User: How does a small helical protein grip a surface where flexible, positively charged side chains lie among exposed hydrophobic ones? That is the problem on this HicA family toxin, from a type II toxin-antitoxin system in Bacteria candidate phyla.

Target: MPKLQPLPWKRFEKFLLAVGCMLKRQSGSHRVYWKKGMQRPIILQAKGNVPVFIMLNNLRTLGIDRDDFLQKIKKIQ

Starting minibinder: EEEGDEDIYFARARSPSARKFRRKLRRIFRRFKRGGGDEEEFDKALMKIYEEIYKEFGDDAIYVFYAILQAVER

Computed backbone of the complex, before any changes:
């Protein structure tokens, strides 16, 4: 199985938008995303890479498993 | 999958010094569910807590924030 690695924040953002999240607020270097049915928003720092554990935490909130994420992210640059 | 460096943030999230942030986050989740608070009110309250974490942890704030969030969501 491919190893999950930190991703540039813009690539993770593209994934969030692709699975139905919407950018709702921006505050400084931070962006807040919502998707209908989520228990809480997703917060990204618009800087650098998103660590693996932050991606996994947010995948859990989205209800998206690791393998599905890996397949979808292949199609996103 | 690498676990070593992340363990320090999870330990911080469970520490006595992070107890105030865990309590505040739990209160906000409760208020959002109970009061019918809208998404904007909820994310503003959440970002206020993030700013407090940032004052204490600086550049590590986003890591600590998500580690605390994970501890609260269990």
């Amino acid at each position: 199985m491919p190893k999950l690695q930190p991703l540039p924040w813009k690539r993770f953002e593209k994934f969030l938008l692709a699975v139905g999240c919407m950018l709702k607020r921006q505050s400084g270097s931070h962006r807040v995303y919502w998707k209908k049915g989520m228990q809480r928003p997703i917060i990204l720092q618009a800087k650098g890479n998103v660590p693996v554990f932050i991606m996994l935490n947010n995948l859990r909130t989205l209800g998206i498993d690791r393998d599905d994420f890996l397949q979808k992210i292949k199609k996103i640059q | 999958e690498e676990e070593g460096d992340e363990d320090i943030y999870f330990a911080r999230a469970r520490s006595p010094s992070a107890r105030k942030f865990r309590r505040k986050l739990r209160r906000i989740f409760r208020r959002f569910k109970r009061g019918g608070g809208d998404e904007e009110e909820f994310d503003k309250a959440l970002m206020k807590i993030y700013e407090e974490i940032y004052k204490e942890f600086g550049d590590d704030a986003i890591y600590v924030f998500y580690a605390i969030l994970q501890a609260v969501e269990r």

Expert: It has to cover the greasy patches without stranding polar groups away from water. Here binder helix 3 lies across the target's strands, while helix 4 reaches the target helix bearing F53, I54, N57 and N58. All structures and binding changes discussed are computed, not measured. Each mutant alters the working design, meaning the best binder so far.

User: Take Y63F first. Binder Y63 rests against target P51 and F53.

Expert: Predicted affinity hardly moves. Phenylalanine keeps P51 and loses F53, so the hydroxyl seems dispensable.

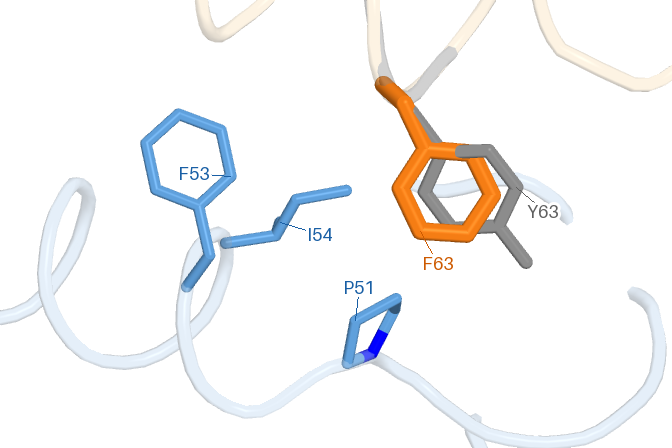
Y63F near target P51, F53 and I54, with the old side chain gray, the new one orange and target residues blue. In every panel, a dashed line is a polar contact in that particular model; the text follows the consensus of the predictions, so the two can differ.

User: What about D43N with F65W? Binder D43 forms a salt bridge with target R25, touches V32 and hydrogen-bonds to W34; binder F65 touches target I43.

Expert: The mutant is an equivalent predicted binder. N43 trades those contacts for target P41, and W65 stays on target I43. Binder E39 picks up a hydrogen bond to W34, perhaps compensating.

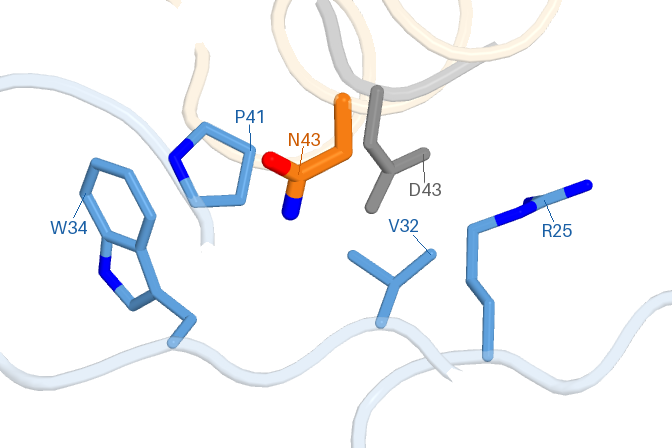
D43N with target R25, V32, W34 and P41.

User: And E39V with Q70S? Binder E39 leans on target W34, and Q70 grazes target N57.

Expert: Predicted affinity holds steady. Valine still meets W34, and serine hydrogen-bonds to N57, to no evident net benefit.

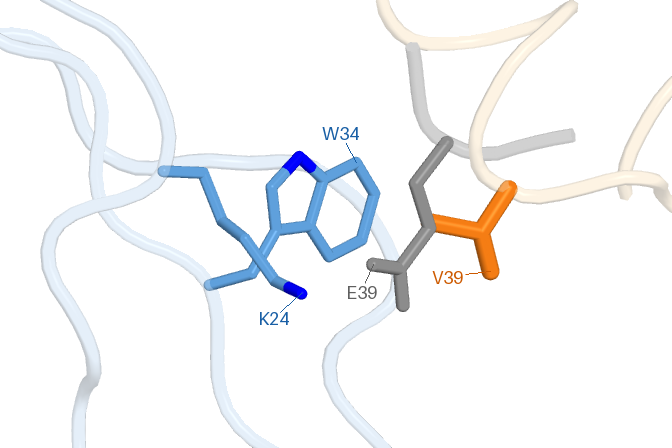
E39V beside target K24 and W34.

User: Next is E2K with Y66Q. Binder E2 has no lasting target contact. Y66 touches target I43, F53, I54, N57 and N58, hydrogen-bonding to N58 and the I43 backbone.

Expert: This is a poorer predicted binder. Glutamine retains only F53 and I54, losing both hydrogen bonds, while K2 makes no steady contact. The likely cause is losing a ring that spans strand and helix, though E2K could contribute.

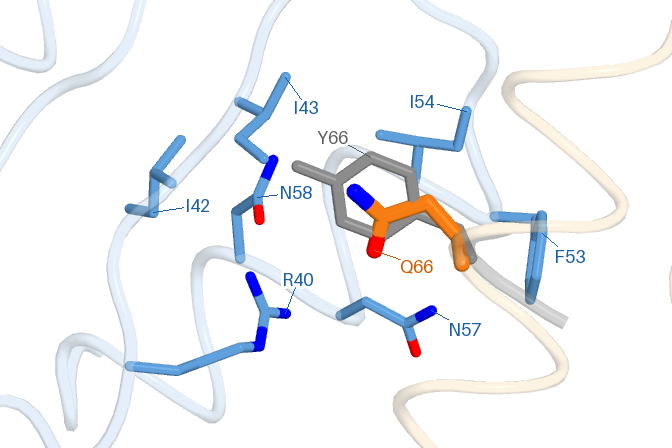
Y66Q among target I43, F53, I54, N57 and N58.

User: What does E6K do? Binder E6 touches target F53 and hydrogen-bonds to its backbone.

Expert: It leaves predicted affinity about level. Lysine still lies against F53 without the hydrogen bond, which suggests that bond is worth little.

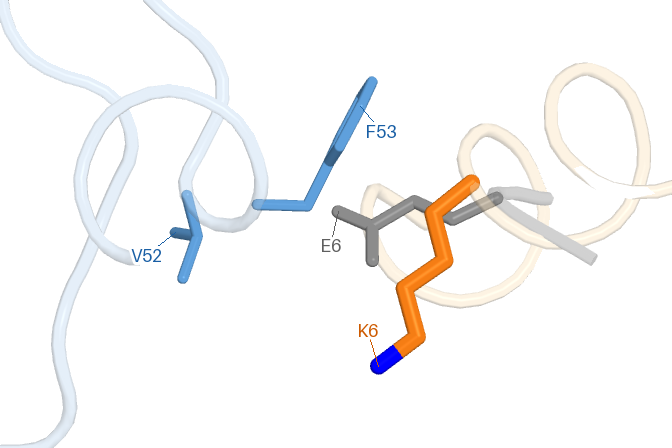
E6K next to target V52 and F53.

User: And L46F? Binder L46, in helix 3, sits against target P41 and I43.

Expert: It is predicted to stabilize the complex, and becomes the working design. Phenylalanine keeps both contacts and adds target R40. Binder Y50 also gains target I43, though Y63 loses F53. The broader ring probably covers this largely nonpolar patch more fully.

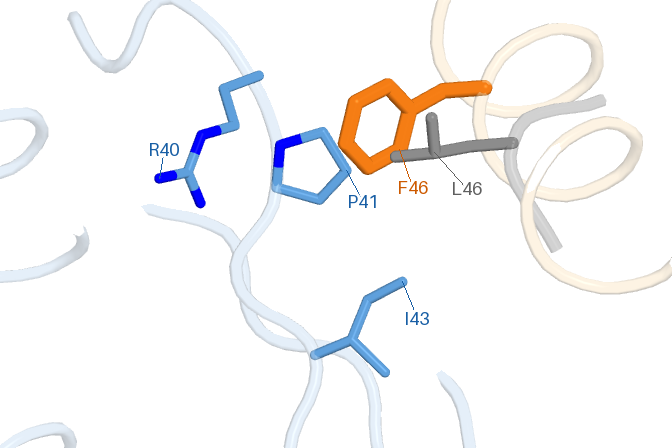
L46F against target R40, P41 and I43.

User: How does M47L fare with Y66Q? Binder M47 touches target V32 and I43, and Y66 still links target I43 to the helix.

Expert: Predicted affinity falls sharply. L47 exchanges I43 for target R25. Q66 hydrogen-bonds to target N57 but loses I43 and N58, and binder F10 leaves F53. Both mutants carrying Y66Q suffer, which implicates it, although leucine's share is unresolved.

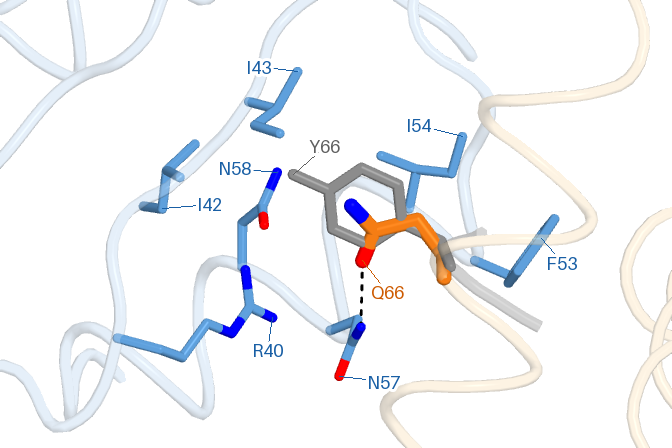
Y66Q facing target I43, F53, I54, N57 and N58.

User: Consider F65Y with Q70R. Binder F65 touches target I43, while Q70 brushes target F53 and N57.

Expert: Predicted affinity is essentially unchanged. Tyrosine keeps I43, and arginine only skims N57. Position 65 appears to accept various aromatic rings.

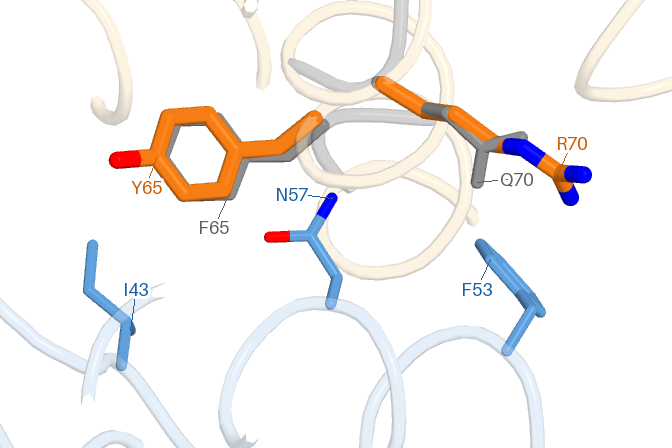
F65Y and Q70R with target I43, F53 and N57.

User: What of D43Y with D59R? Binder D43 pairs with target R25 and hydrogen-bonds to W34. D59, in a loop, only grazes target Q45 and K47.

Expert: The mutant is a better predicted binder, and both mutations carry forward. Tyrosine gives up the polar bonds but covers target K24, V32, W34 and P41; R59 has no steady contact. Burying that surface may outweigh an exposed salt bridge, but neither mutation is tested alone.

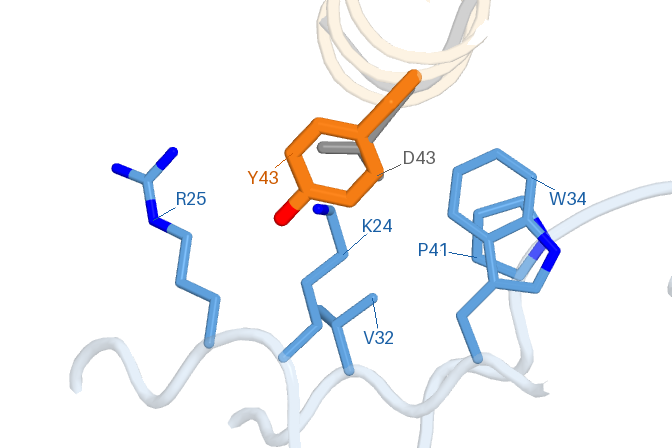
D43Y over target K24, R25, V32, W34 and P41.

User: Now M47L with Y63N. Binder M47 touches target V32 and I43, and Y63 currently meets target P51 and I54.

Expert: There is little change in predicted affinity. Leucine keeps just V32, and asparagine touches F53. Both positions seem tolerant, making Y66Q the stronger suspect in the earlier M47L pairing.

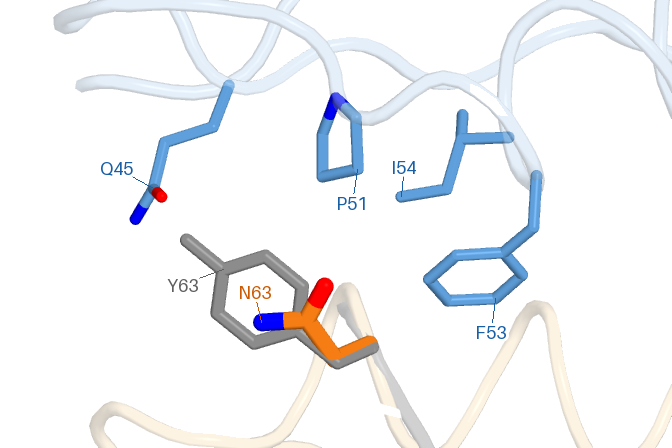
Y63N near target Q45, P51, F53 and I54.

User: And E2Q with F42W? Binder E2 has no steady partner; F42 lies against target W34 and R40.

Expert: They are predicted to destabilize the complex. Q2 stays free. Tryptophan adds target Q39 and P41, yet binder Y43 loses W34. The larger ring may displace its neighbor, so extra contacts need not mean a better fit.

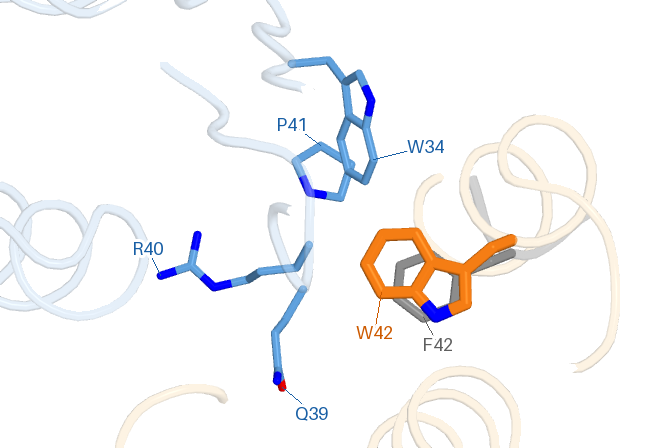
F42W with target W34, Q39, R40 and P41.

User: What happens with F10L and Y66W? Binder F10 touches target F53, and Y66 hydrogen-bonds to target N58 and the I43 backbone.

Expert: The result is a much poorer predicted binder. Leucine loses steady contact. Tryptophan touches target F53, I54 and N57 and bonds to the F53 backbone, but abandons I43 and N58. An aromatic ring may not suffice without tyrosine's hydroxyl, though F10L could share the blame.

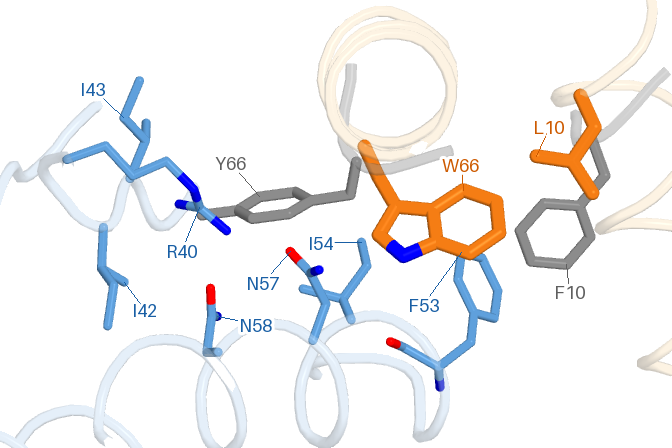
Y66W and F10L around target I43, F53, I54, N57 and N58.

User: Then Y43I with M47L? Binder Y43 covers target K24, V32, W34 and P41, and M47 touches target V32 and I43.

Expert: Predicted affinity rises, and this becomes the working design. The new isoleucine meets target K24, R25 and W34, and leucine meets R25, S27 and V32. Binder E40 gains a salt bridge to R25, and E39 a hydrogen bond to W34. Compact aliphatic groups plausibly fit along the stems of the basic residues while leaving their charged tips accessible. The credit belongs to the pair.

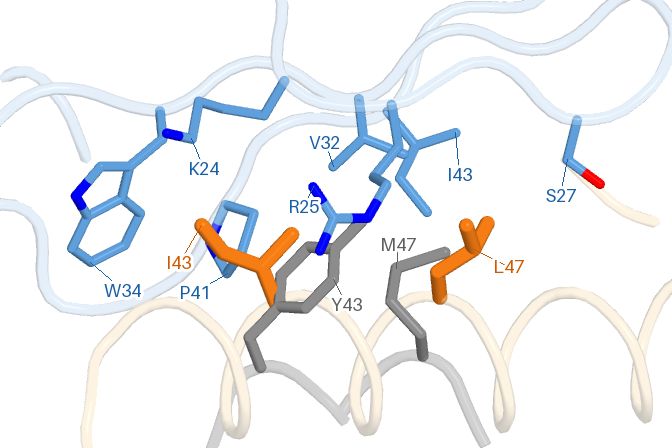
Y43I and M47L with target K24, R25, S27, V32 and W34.

User: How about E2Q with I62F? Binder E2 has no regular contact, and I62 touches target I43.

Expert: Predicted affinity stays roughly the same. Q2 remains unengaged, and phenylalanine shifts to target L44, Q45 and I54, apparently an even trade.

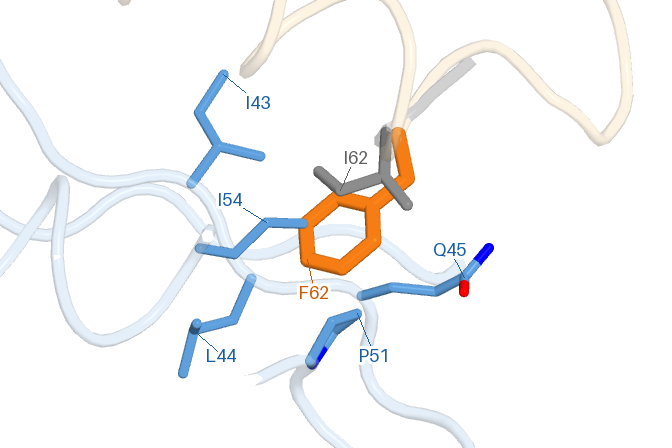
I62F among target I43, L44, Q45, P51 and I54.

User: And E39N with F42W? Binder E39 hydrogen-bonds to target W34, while F42 touches target W34, Q39, R40 and P41.

Expert: Predicted affinity falls. Tryptophan reaches the same four residues, but asparagine hardly reaches W34 and binder F32 loses it. Poorer packing around W34 could explain this, with either mutation responsible.

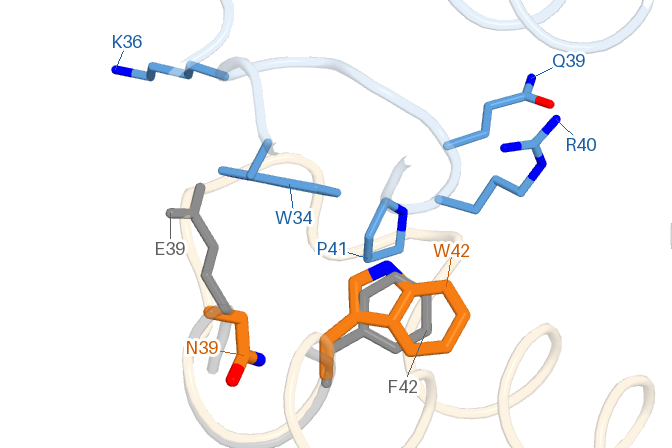
F42W and E39N near target W34, K36, Q39, R40 and P41.

User: Take F42I with F46L. Both binder rings touch target R40 and P41; F42 also meets W34 and Q39, and F46 meets target I43.

Expert: This mutant is predicted to destabilize the complex. Isoleucine loses Q39, and leucine loses target I43. That fits the earlier gain from L46F, so the effect of F42I itself is uncertain.

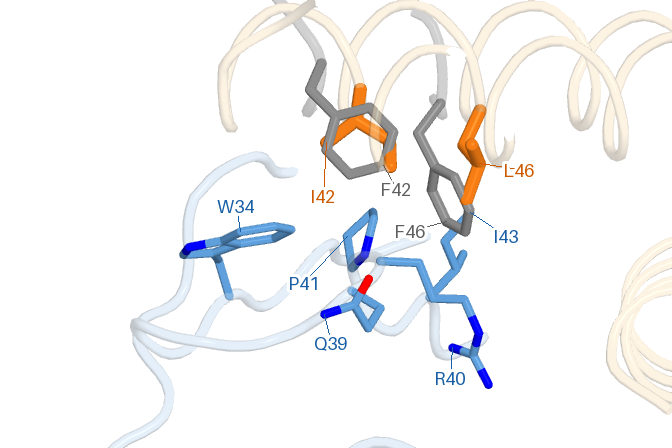
F42I and F46L against target W34, Q39, R40, P41 and I43.

User: What about F42W with I43F? Binder F42 spans target W34 and Q39 through P41; binder I43 touches target K24, R25 and W34.

Expert: Predicted affinity drops steeply. W42 loses Q39, and F43 swaps R25 for P41. Binder F32 also leaves W34, and E40 loses its salt bridge to target K24. Two enlarged neighbors may crowd each other, since tyrosine at 43 is accommodated beside F42.

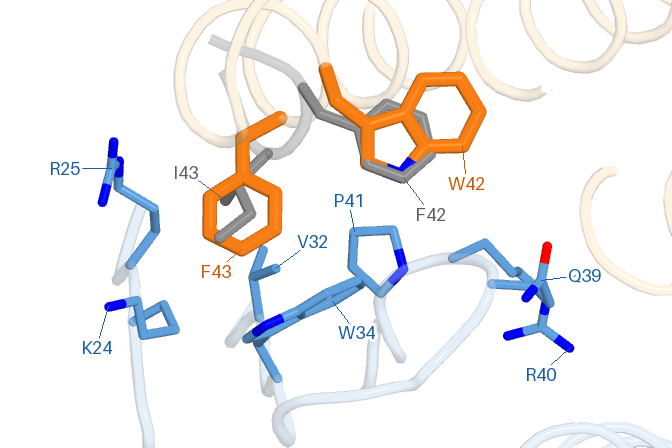
F42W and I43F with target K24, R25, W34, Q39, R40 and P41.

User: And E2Q alone, where the binder's glutamate has no stable target contact?

Expert: It is a comparable predicted binder, and glutamine finds no partner either. That points to F42W as the cause of the loss when those two are combined.

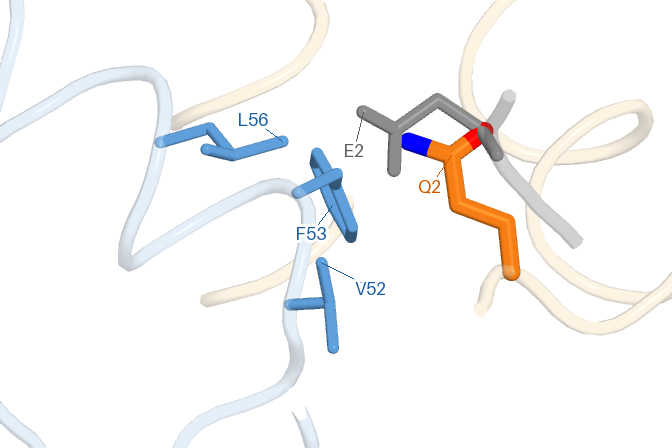
E2Q with target V52, F53 and L56.

User: What about E39Q with E40R? Binder E39 hydrogen-bonds to target W34, and E40 forms salt bridges with target K24 and R25.

Expert: The mutant is a poorer predicted binder. Glutamine touches W34 without the hydrogen bond, and arginine has no steady contact. Putting positive charge beside two basic residues is a likely cause, though E39Q may add to it.

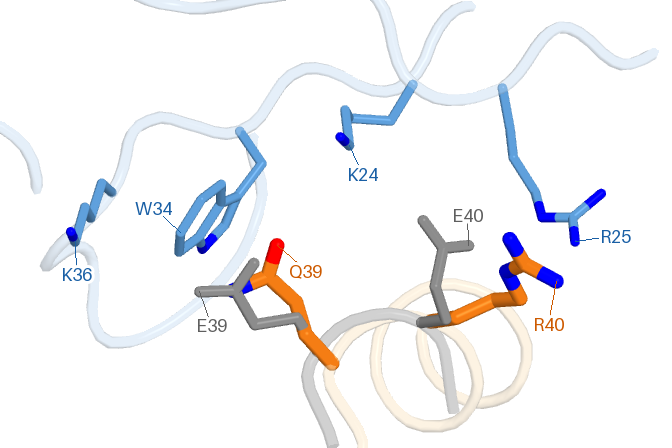
E39Q and E40R near target K24, R25, W34 and K36.

User: Which design comes out best overall?

Expert: The one carrying D43I, L46F, M47L and D59R, a far better predicted binder than the start, with a confidently modelled interface.

Its sequence: EEEGDEDIYFARARSPSARKFRRKLRRIFRRFKRGGGDEEEFIKAFLKIYEEIYKEFGRDAIYVFYAILQAVER

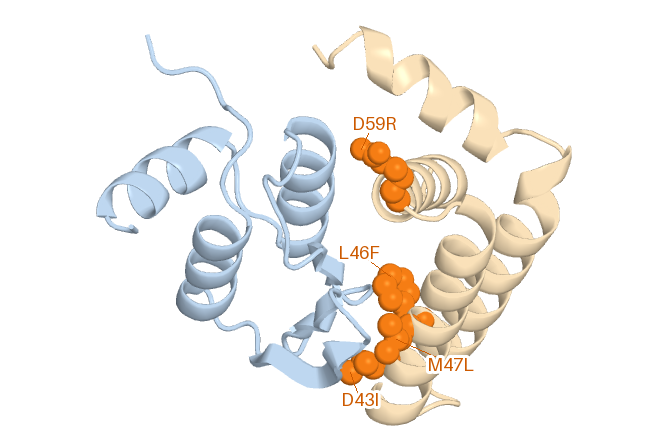
The final complex, with the target pale blue, the binder pale orange and side chains that differ from the start as orange spheres.

User: So what does this target want from a binder?

Expert: The predictions favor tyrosine at binder position 66, bridging strand and helix with hydrogen bonds to target N58 and the I43 backbone. They favor phenylalanine at 46 over target R40, P41 and I43, and at 42 beside W34. Isoleucine at 43 and leucine at 47 together suit the surface around target K24, R25 and V32, with glutamates at 39 and 40 engaging W34 and the two basic residues. Binder positions 2, 6, 62, 63, 65 and 70 look more forgiving.

Judging mostly from paired mutations, the predictions argue against glutamine or tryptophan at 66, tryptophan at 42, especially beside phenylalanine at 43, and positive charge at 40. They also disfavor shrinking 46 back to leucine.